Shaping an antibody against a Methanosarcinales nucleotidyltransferase domain

The surface our antibody covers has three parts: a helix rich in aromatic side chains, the loop that follows it, and a strand whose backbone is open to hydrogen bonding. It belongs to a polymerase beta nucleotidyltransferase domain-containing protein from Methanosarcinales, and the binder is an Fv, the paired variable domains of a heavy and a light chain.

Target sequence: MISKNDKLLILKYAKKYKLTRVILFGSSSERTDANDIDIGVIGLAPESFFDFCWELYRDLSKPLDVIDLSKDCLFNKLVKRDGVVLYG

Starting design: VH: QVHLVQSGSELKKPGASVKVSCKASGYIFTMHKMKWVRQAPGQGLEWMGWIKPSTGKPAYAQGFTGRFVFSLDTSVDTAFLEISSLKTEDTGIYYCATFLWRIDEDIGLYTFEGEVWGRGTLVTVSS VL: QSVLTQPPSASGTPGQSVNISCSGSSSNTDLNHVYWYQQLPGTAPKLLIYRNNMRQSGVPDRFSGSKSDTSASLAISGLRSEDEADYYCATWDNSLNEWLFGGGTKLTVL

The two are predicted to dock like this:
Amino acid sequence: MISKNDKLLILKYAKKYKLTRVILFGSSSERTDANDIDIGVIGLAPESFFDFCWELYRDLSKPLDVIDLSKDCLFNKLVKRDGVVLYG
Amino acid sequence: QVHLVQSGSELKKPGASVKVSCKASGYIFTMHKMKWVRQAPGQGLEWMGWIKPSTGKPAYAQGFTGRFVFSLDTSVDTAFLEISSLKTEDTGIYYCATFLWRIDEDIGLYTFEGEVWGRGTLVTVSS
Amino acid sequence: QSVLTQPPSASGTPGQSVNISCSGSSSNTDLNHVYWYQQLPGTAPKLLIYRNNMRQSGVPDRFSGSKSDTSASLAISGLRSEDEADYYCATWDNSLNEWLFGGGTKLTVL
Repeated sequence: MISKNDKLLILKYAKKYKLTRVILFGSSSERTDANDIDIGVIGLAPESFFDFCWELYRDLSKPLDVIDLSKDCLFNKLVKRDGVVLYG
Repeated sequence: QVHLVQSGSELKKPGASVKVSCKASGYIFTMHKMKWVRQAPGQGLEWMGWIKPSTGKPAYAQGFTGRFVFSLDTSVDTAFLEISSLKTEDTGIYYCATFLWRIDEDIGLYTFEGEVWGRGTLVTVSS
Repeated sequence: QSVLTQPPSASGTPGQSVNISCSGSSSNTDLNHVYWYQQLPGTAPKLLIYRNNMRQSGVPDRFSGSKSDTSASLAISGLRSEDEADYYCATWDNSLNEWLFGGGTKLTVL
């Protein structure tokens, strides 16, 4: 699980960038003491990706990894199926 | 290998203008904001603002909203800082810098990788 | 106006440890994540520590960072003569939407 403040920050930027969905995965979806925050995103415009990543990376309590779930691969299918939906 | 190569030193008189260049190589120029940092002689670092290469839109720190203009030419992966109506107080070293992200194209993974700085351009303004 | 305060100087002898502090001007305002830079004489700044305590690739583990709500510290253990440099902290200021640098600390290794 992630902190309430981190969740609010993710929701803020998901709305700012008009995302379709944000999914939390990895150890951060299961544990509050995880070292990283791992999110998958759907609907992020390509030209906005680094701005989105940087603004969240700057503000979140933990280091951020972002996956573009629009890529069609097995890992991303499992994230969509099993991850924790935060937005959308 | 990532490089930011800045133009050479400039000696100017008050009232003149200067344009400093910062040529990027080794990363996707259009996807990373370019920031500018000033260091007056014997002083600390001042963030001047940044420019988004993807939109061409600058953002300036307070105190740099007048005579300072950021621009870029994406055809040659180059950012520019122009200072008009130079004052002796503008003397200093001007750095360009960028945060870098690694992209794993196969799975779409974005990971922070660090920060790169140019070597700086000395601008001297004297009568 | 937000200001990051650092001591103007610090010193130590080879093999000793030194801490360089960084604090915000408002005691009631939490600092955002702190970044530390080393500037060797005549060179550009180099990122040492990002997000309070994470070492940039290639930075020796004798450099470490820590942060509380209102202050941060850069610790250098096992001092070497090559550590003689200026050290800057930096943070993002949410109210100004600007990066702020501390005033810098000149480290002398005696």

All structures and outcomes here are computed predictions, plausible but untested by experiment. Numbering runs sequentially along each chain and follows no antibody convention.

At the start, the third heavy-chain loop, CDR-H3, spans both helix and strand. Its F99, W101 and F112 lie against a helical patch made of target F50, C53, W54 and Y57, while its G108 and Y110 pair backbone to backbone with target D68 and V66. Heavy-chain K52 forms a salt bridge with target D51, and the light chain covers the end of the helix and the loop beyond. Each candidate is built on the best design so far and compared with it.

The first candidate is heavy-chain Y110F + light-chain W92M. Applied to the starting design, the pair is predicted to disfavor binding. The tyrosine originally touches target F49, F50 and C53, and the tryptophan rests against target R58. The mutant cannot be placed reliably on the target, so we cannot tell whether the missing hydroxyl or the missing indole ring matters more. Neither mutation is kept.

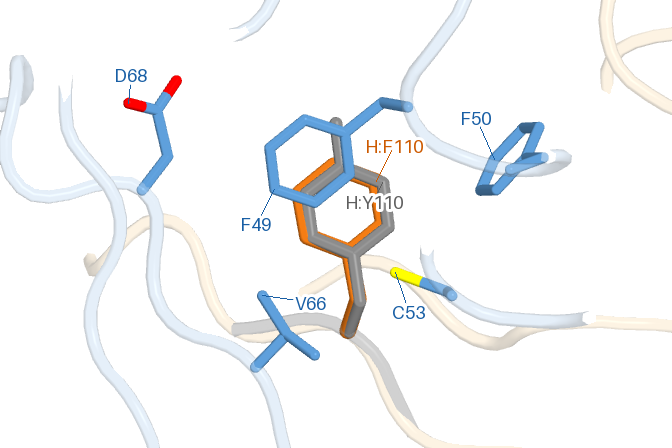
Heavy-chain Y110F near target F49, F50, C53 and V66, with the old side chain in gray, the new one in orange and target residues in blue. Each close-up shows one of several predicted models, with close polar atoms joined by dashes; the text follows the consensus of the predictions, so the two can differ.

The heavy-chain L109I + heavy-chain F112W + light-chain R51Q variant loses a great deal of predicted affinity. Beforehand, the leucine covers target D65 and I67, the phenylalanine meets target Y57, and the arginine hydrogen-bonds to the target backbone where helix turns into loop. Again no trustworthy pose emerges, so the loss cannot be traced to any one mutation. The starting design stands.

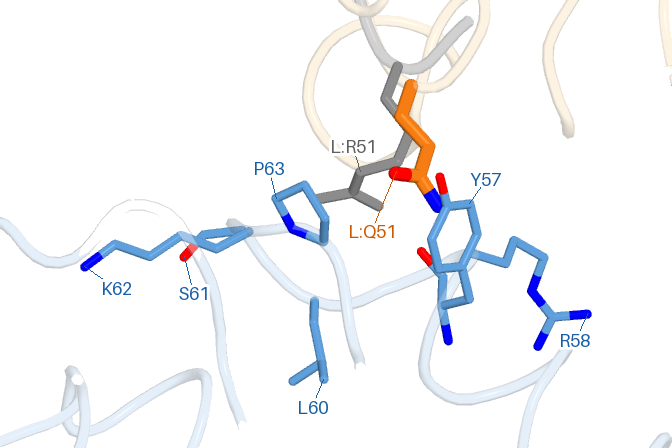
Light-chain R51Q, laid onto the earlier design's pose, near target Y57, L60, S61 and K62.

For light-chain Y50D, the bottom line is improved binding in the model. This framework tyrosine lies against target Y57. Aspartate stays in contact and adds a hydrogen bond, plausibly because a carboxylate is a good acceptor for a tyrosine hydroxyl. Nearby, light-chain H33 leaves target S61 and bonds to the backbone of target D59, and light-chain R51 reaches target R58. This becomes the best design so far.

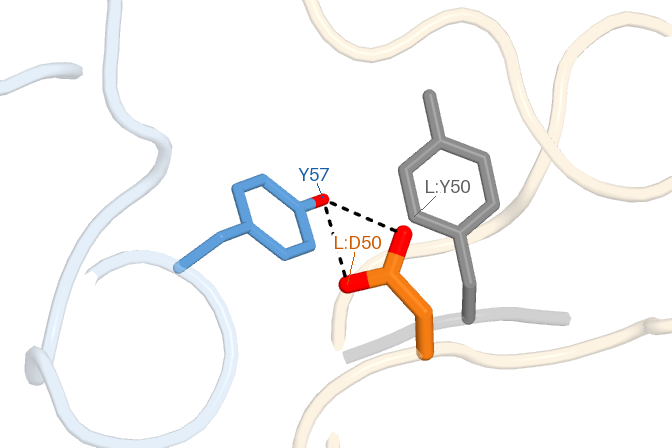
Light-chain Y50D beside target Y57.

With heavy-chain M31L + K57E + W101F, affinity is expected to decrease. Leucine in CDR-H1 touches target F50 as methionine did, and position 57 in CDR-H2 makes no lasting contact with either charge. Phenylalanine at 101 retains target F50, C53 and W54 but no longer reaches Y57. That may contribute, although the mutations are not separated. All three are dropped.

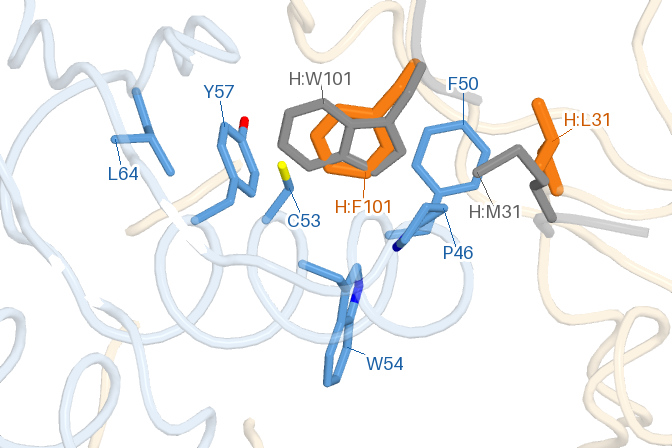
Heavy-chain W101F + M31L with target F50, C53, W54 and Y57.

Applied to the best design so far, heavy-chain K33R + heavy-chain W101L + light-chain M54E is predicted to favor binding. Arginine in CDR-H1 preserves the lysine's salt bridge to target D51 and also leans on target F50. Leucine at 101 touches only F50, while heavy-chain F112 spreads onto target F50 and C53, perhaps using room the tryptophan vacates. The glutamate in CDR-L2 only grazes target P63, where methionine sat firmly. Heavy-chain M31 eases off target F50, and the recent light-chain contacts with target R58 and D59 fade. Credit belongs to the set, and all three mutations go forward.

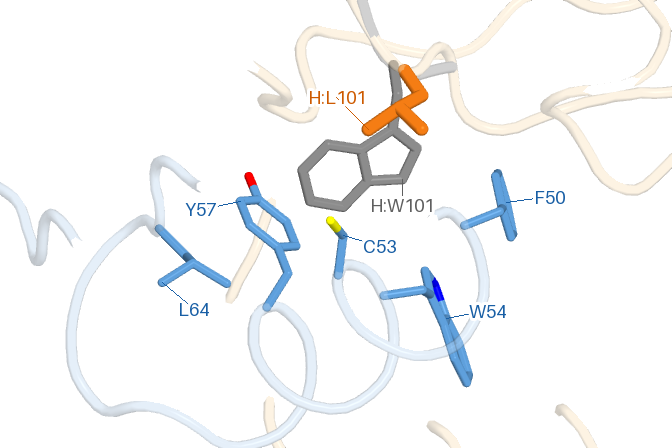
Heavy-chain W101L facing target F50, C53, W54 and Y57.

The light-chain R51K variant keeps about the same predicted affinity. In CDR-L2, arginine donates hydrogen bonds to the backbone of target Y57 and L60, whereas lysine uses Y57 and K62. Both lie against Y57, which suggests that either long, positive side chain can serve the carbonyl groups around the end of the helix. Arginine stays.

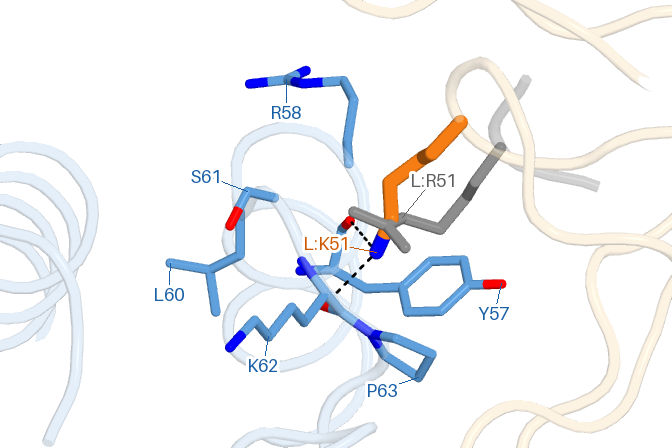
Light-chain R51K among target Y57, R58, L60 and K62.

For heavy-chain L109M, the computed verdict is essentially unchanged binding. Methionine covers target D65 and I67 on the strand just as leucine does. The two are hydrophobic and similar in volume, which probably explains the tolerance. Leucine is retained.

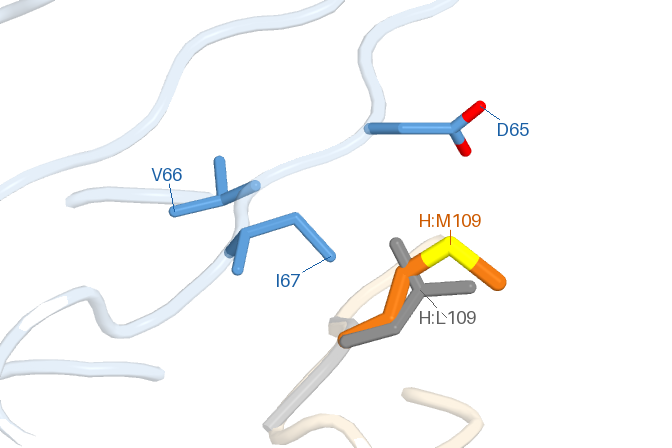
Heavy-chain L109M over target D65, V66 and I67.

With light-chain Y35L, affinity is expected to stay put. This CDR-L1 tyrosine only brushes target Y57, so there seems little to lose when leucine falls out of contact. Light-chain R51 picks up a hydrogen bond to the backbone of target K62, with no evident net benefit. The mutation is not adopted.

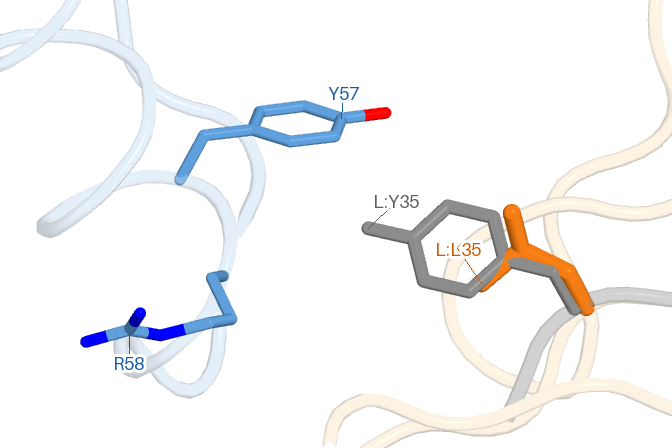
Light-chain Y35L near target Y57 and R58.

Introducing heavy-chain M31A + P53G favors binding in the model. By now the methionine merely skims target P46, F49 and F50, and alanine skims only F50. Position 53 in CDR-H2 has no stable contact before or after. The contacts do not explain the gain, though glycine might let its loop settle differently. Both mutations join the best design so far.

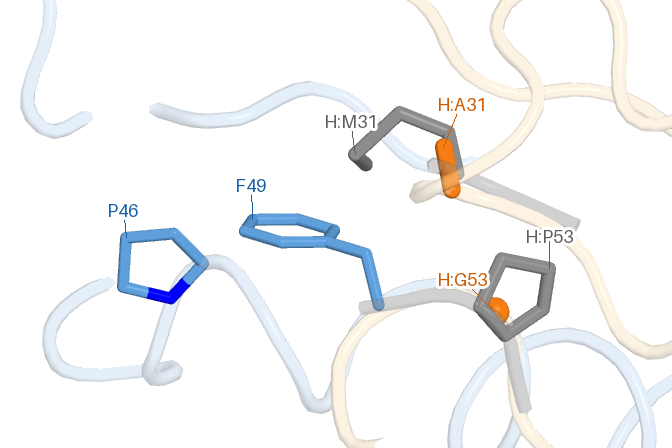
Heavy-chain M31A + P53G with target P46 and F49.

The heavy-chain F112Y + light-chain R51W variant suffers a large loss of predicted affinity. Tyrosine exchanges the phenylalanine's packing against target F50 for a hydrogen bond to that residue's backbone. Tryptophan lies along target Y57, S61, K62 and P63 but makes none of the arginine's backbone hydrogen bonds, and light-chain D50 loses its hold on Y57. Either a hydroxyl in a hydrophobic site or the disrupted polar contacts could be responsible. Both mutations are discarded.

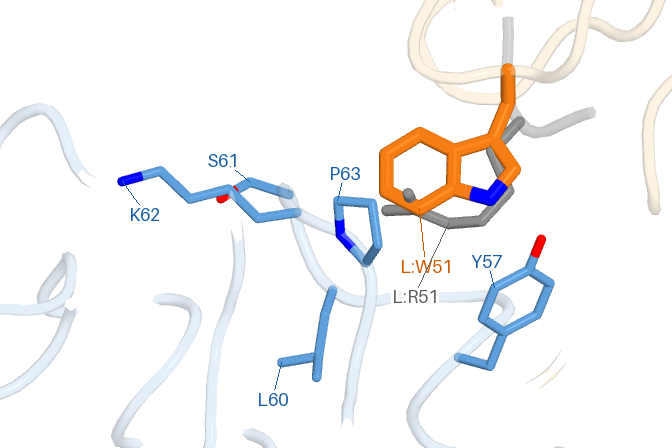
Light-chain R51W beside target Y57, S61, K62 and P63.

The bottom line on heavy-chain G108V + Y110R is much poorer predicted binding. Valine touches target D68 but lacks the backbone hydrogen bond that glycine makes there, possibly because a branched residue cannot adopt the same shape. Arginine retains the tyrosine's contact with target F49 and its pairing with V66. Elsewhere CDR-H3 gains contacts with target K71 and F75 and loses a bond to the L64 backbone, suggesting a shifted fit along the strand. The pair is set aside.

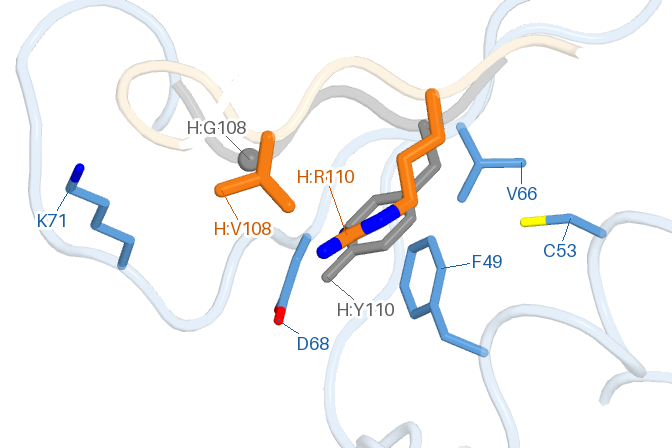
Heavy-chain G108V + Y110R with target F49, V66, D68 and K71.

With heavy-chain Y110N, modelled affinity decreases. Asparagine still touches target F49 and pairs with V66, even adding a hydrogen bond to the V66 backbone. However, heavy-chain E105 and T111 lose their bonds to target K71 and L64. A small amide is probably a poor substitute for a ring beside F49, so tyrosine stays.

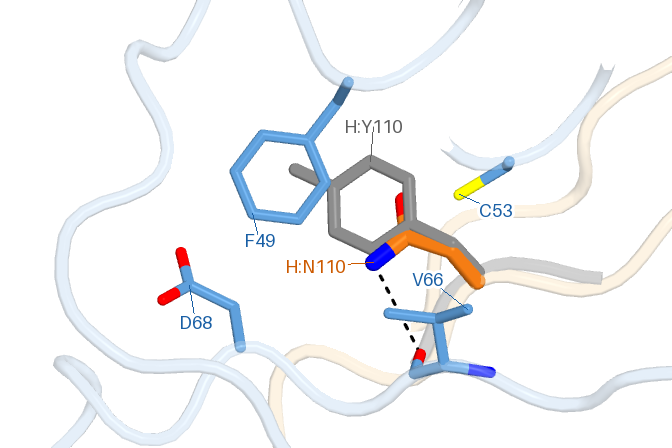
Heavy-chain Y110N near target F49, C53 and V66.

Applied to the best design so far, heavy-chain F112V is predicted to disfavor binding. Phenylalanine spans target F50, C53, W54 and Y57, while valine reaches only C53 and Y57. Heavy-chain T111 also loses its bond to target L64. Hydrophobicity alone appears insufficient without the reach of the ring, and phenylalanine remains.

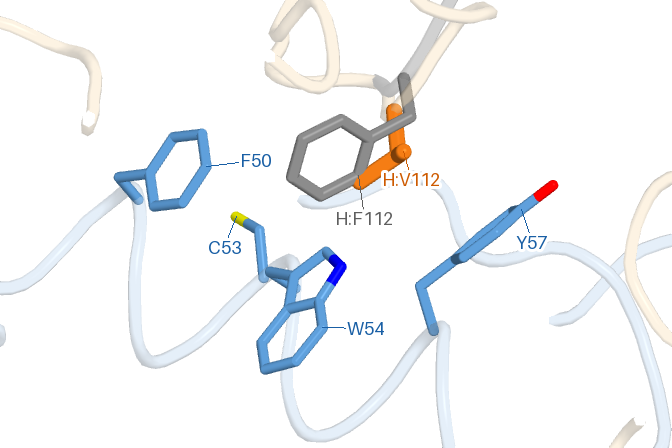
Heavy-chain F112V against target F50, C53, W54 and Y57.

The heavy-chain T111K variant gains predicted affinity. This CDR-H3 threonine hydrogen-bonds to target D65 and to the backbone of L64. Lysine gives up those bonds and rests against D65, which heavy-chain L109 no longer covers. Attraction between opposite charges may outweigh the losses, though no salt bridge is seen. The mutation is carried forward.

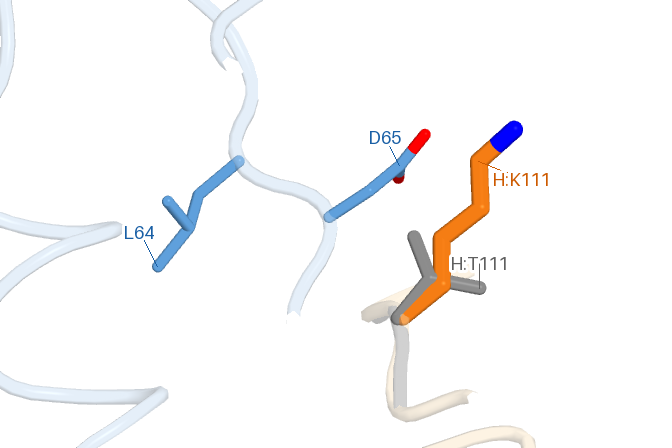
Heavy-chain T111K beside target L64 and D65.

For heavy-chain Y110R alone, the computed verdict is poorer binding. Contact with target F49 and pairing with V66 both persist, so no lost contact explains it. As with asparagine, a polar side chain may suit F49 less well than a ring does. The steeper fall with heavy-chain G108V + Y110R hints that valine adds its own cost, although that candidate lacked heavy-chain T111K. We keep tyrosine.

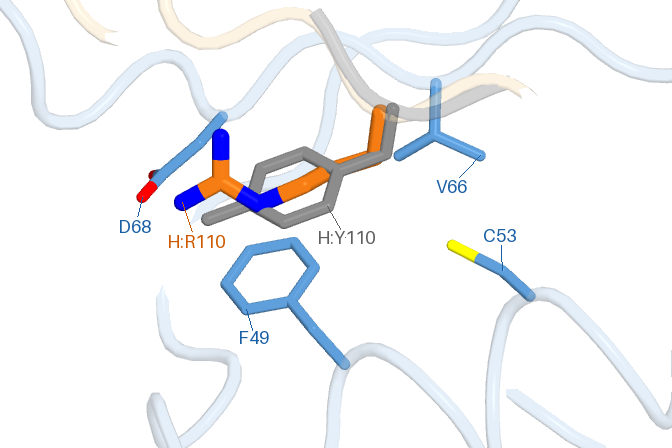
Heavy-chain Y110R near target F49, C53 and V66.

With light-chain N97D, affinity is expected to hold steady. Neither side chain at this CDR-L3 position engages the target consistently, so the added charge probably has little to act on. Heavy-chain L101 gains contact with target C53, to no clear effect. The mutation is left out.

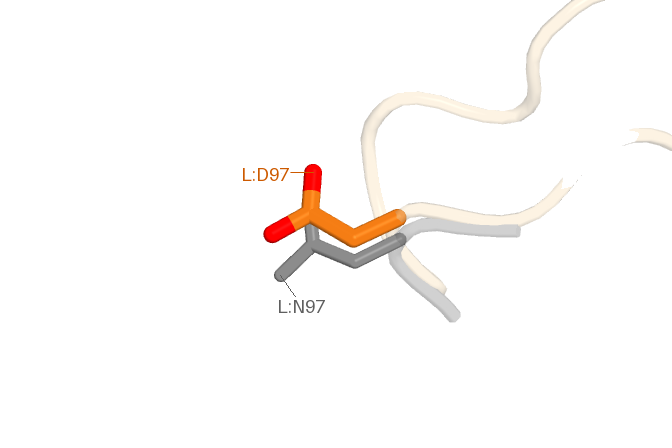
Light-chain N97D, with no target residue near enough to draw.

Introducing heavy-chain R33Y + K57E + K111T disfavors binding in the model. Tyrosine still touches target F50 but replaces the salt bridge to D51 with packing and a hydrogen bond. Threonine regains its bond to target D65, and heavy-chain position 57 remains out of contact. Undoing T111K probably explains some of the loss, and each mutation removes positive charge from a binder facing acidic residues. None is kept.

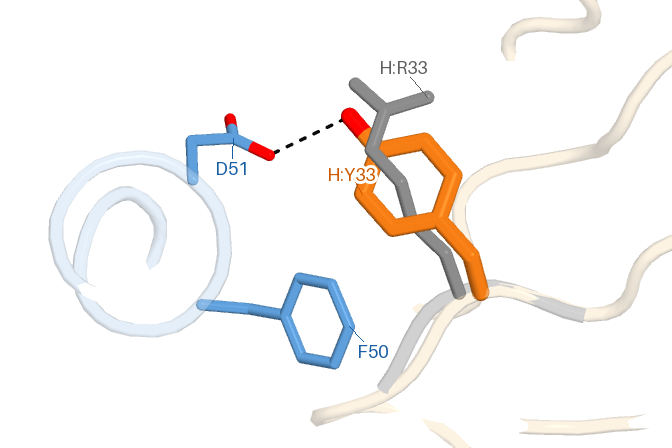
Heavy-chain R33Y beside target F50 and D51.

The heavy-chain A31P + L101Y variant loses predicted affinity heavily. Proline, like alanine, hardly meets target F50. Tyrosine extends from F50 to target C53 and bonds to the backbone of C53 and W54. Meanwhile heavy-chain F112, K111 and K52 lose their contacts with target F50, D65 and E47, respectively. The larger ring may crowd its neighbors, or proline may distort CDR-H1. Both mutations are rejected.

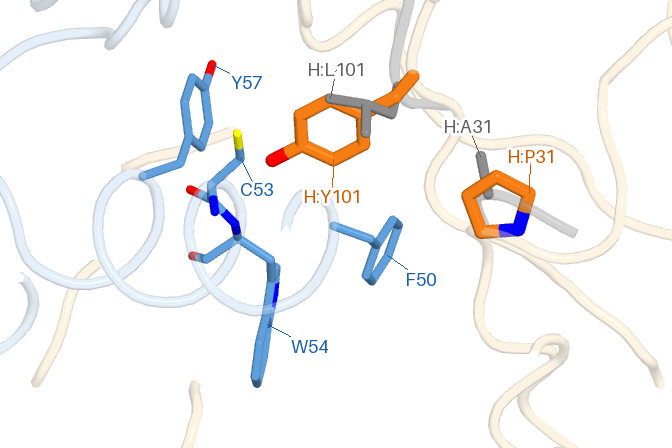
Heavy-chain A31P + L101Y with target F50, C53, W54 and Y57.

The best design overall carries heavy-chain M31A + K33R + P53G + W101L + T111K and light-chain Y50D + M54E. It is predicted to bind far better than the start, with a confidently modelled interface.

Final design: VH: QVHLVQSGSELKKPGASVKVSCKASGYIFTAHRMKWVRQAPGQGLEWMGWIKGSTGKPAYAQGFTGRFVFSLDTSVDTAFLEISSLKTEDTGIYYCATFLLRIDEDIGLYKFEGEVWGRGTLVTVSS VL: QSVLTQPPSASGTPGQSVNISCSGSSSNTDLNHVYWYQQLPGTAPKLLIDRNNERQSGVPDRFSGSKSDTSASLAISGLRSEDEADYYCATWDNSLNEWLFGGGTKLTVL

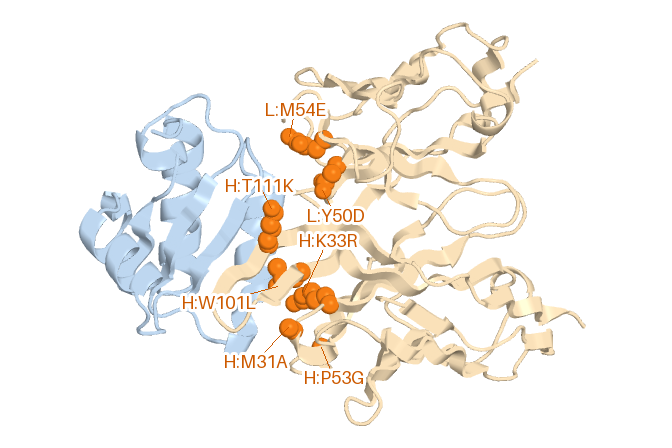
The final complex, with the target in pale blue, the binder in pale orange and side chains that differ from the start as orange spheres.

On the target's aromatic helix, the predictions favor a close hydrophobic fit. Phenylalanine at heavy-chain 112 spans the patch, while heavy-chain W50 and F99 and light-chain W99 meet target W54. Valine at heavy-chain 112 does worse, and tyrosine and tryptophan appear there only in losing combinations. The favored design also has heavy-chain L101 against target F50, heavy-chain R33 and K52 paired with target D51, and small residues at heavy-chain 31 and 53, though none of these is tested alone.

Along the strand, they favor backbone pairing through heavy-chain G108 and Y110, leucine or methionine at heavy-chain 109, and lysine at heavy-chain 111 beside target D65. Around target Y57 and the following loop, they favor aspartate at light-chain 50 and a positive hydrogen-bond donor, arginine or lysine, at light-chain 51.

They argue against asparagine or arginine at heavy-chain 110 and, less certainly, against valine at heavy-chain 108, glutamine or tryptophan at light-chain 51, and removing positive charge near target D51. An added hydrogen bond is no guarantee of better predicted binding on this surface, so judge each one together with the packing and charge around it.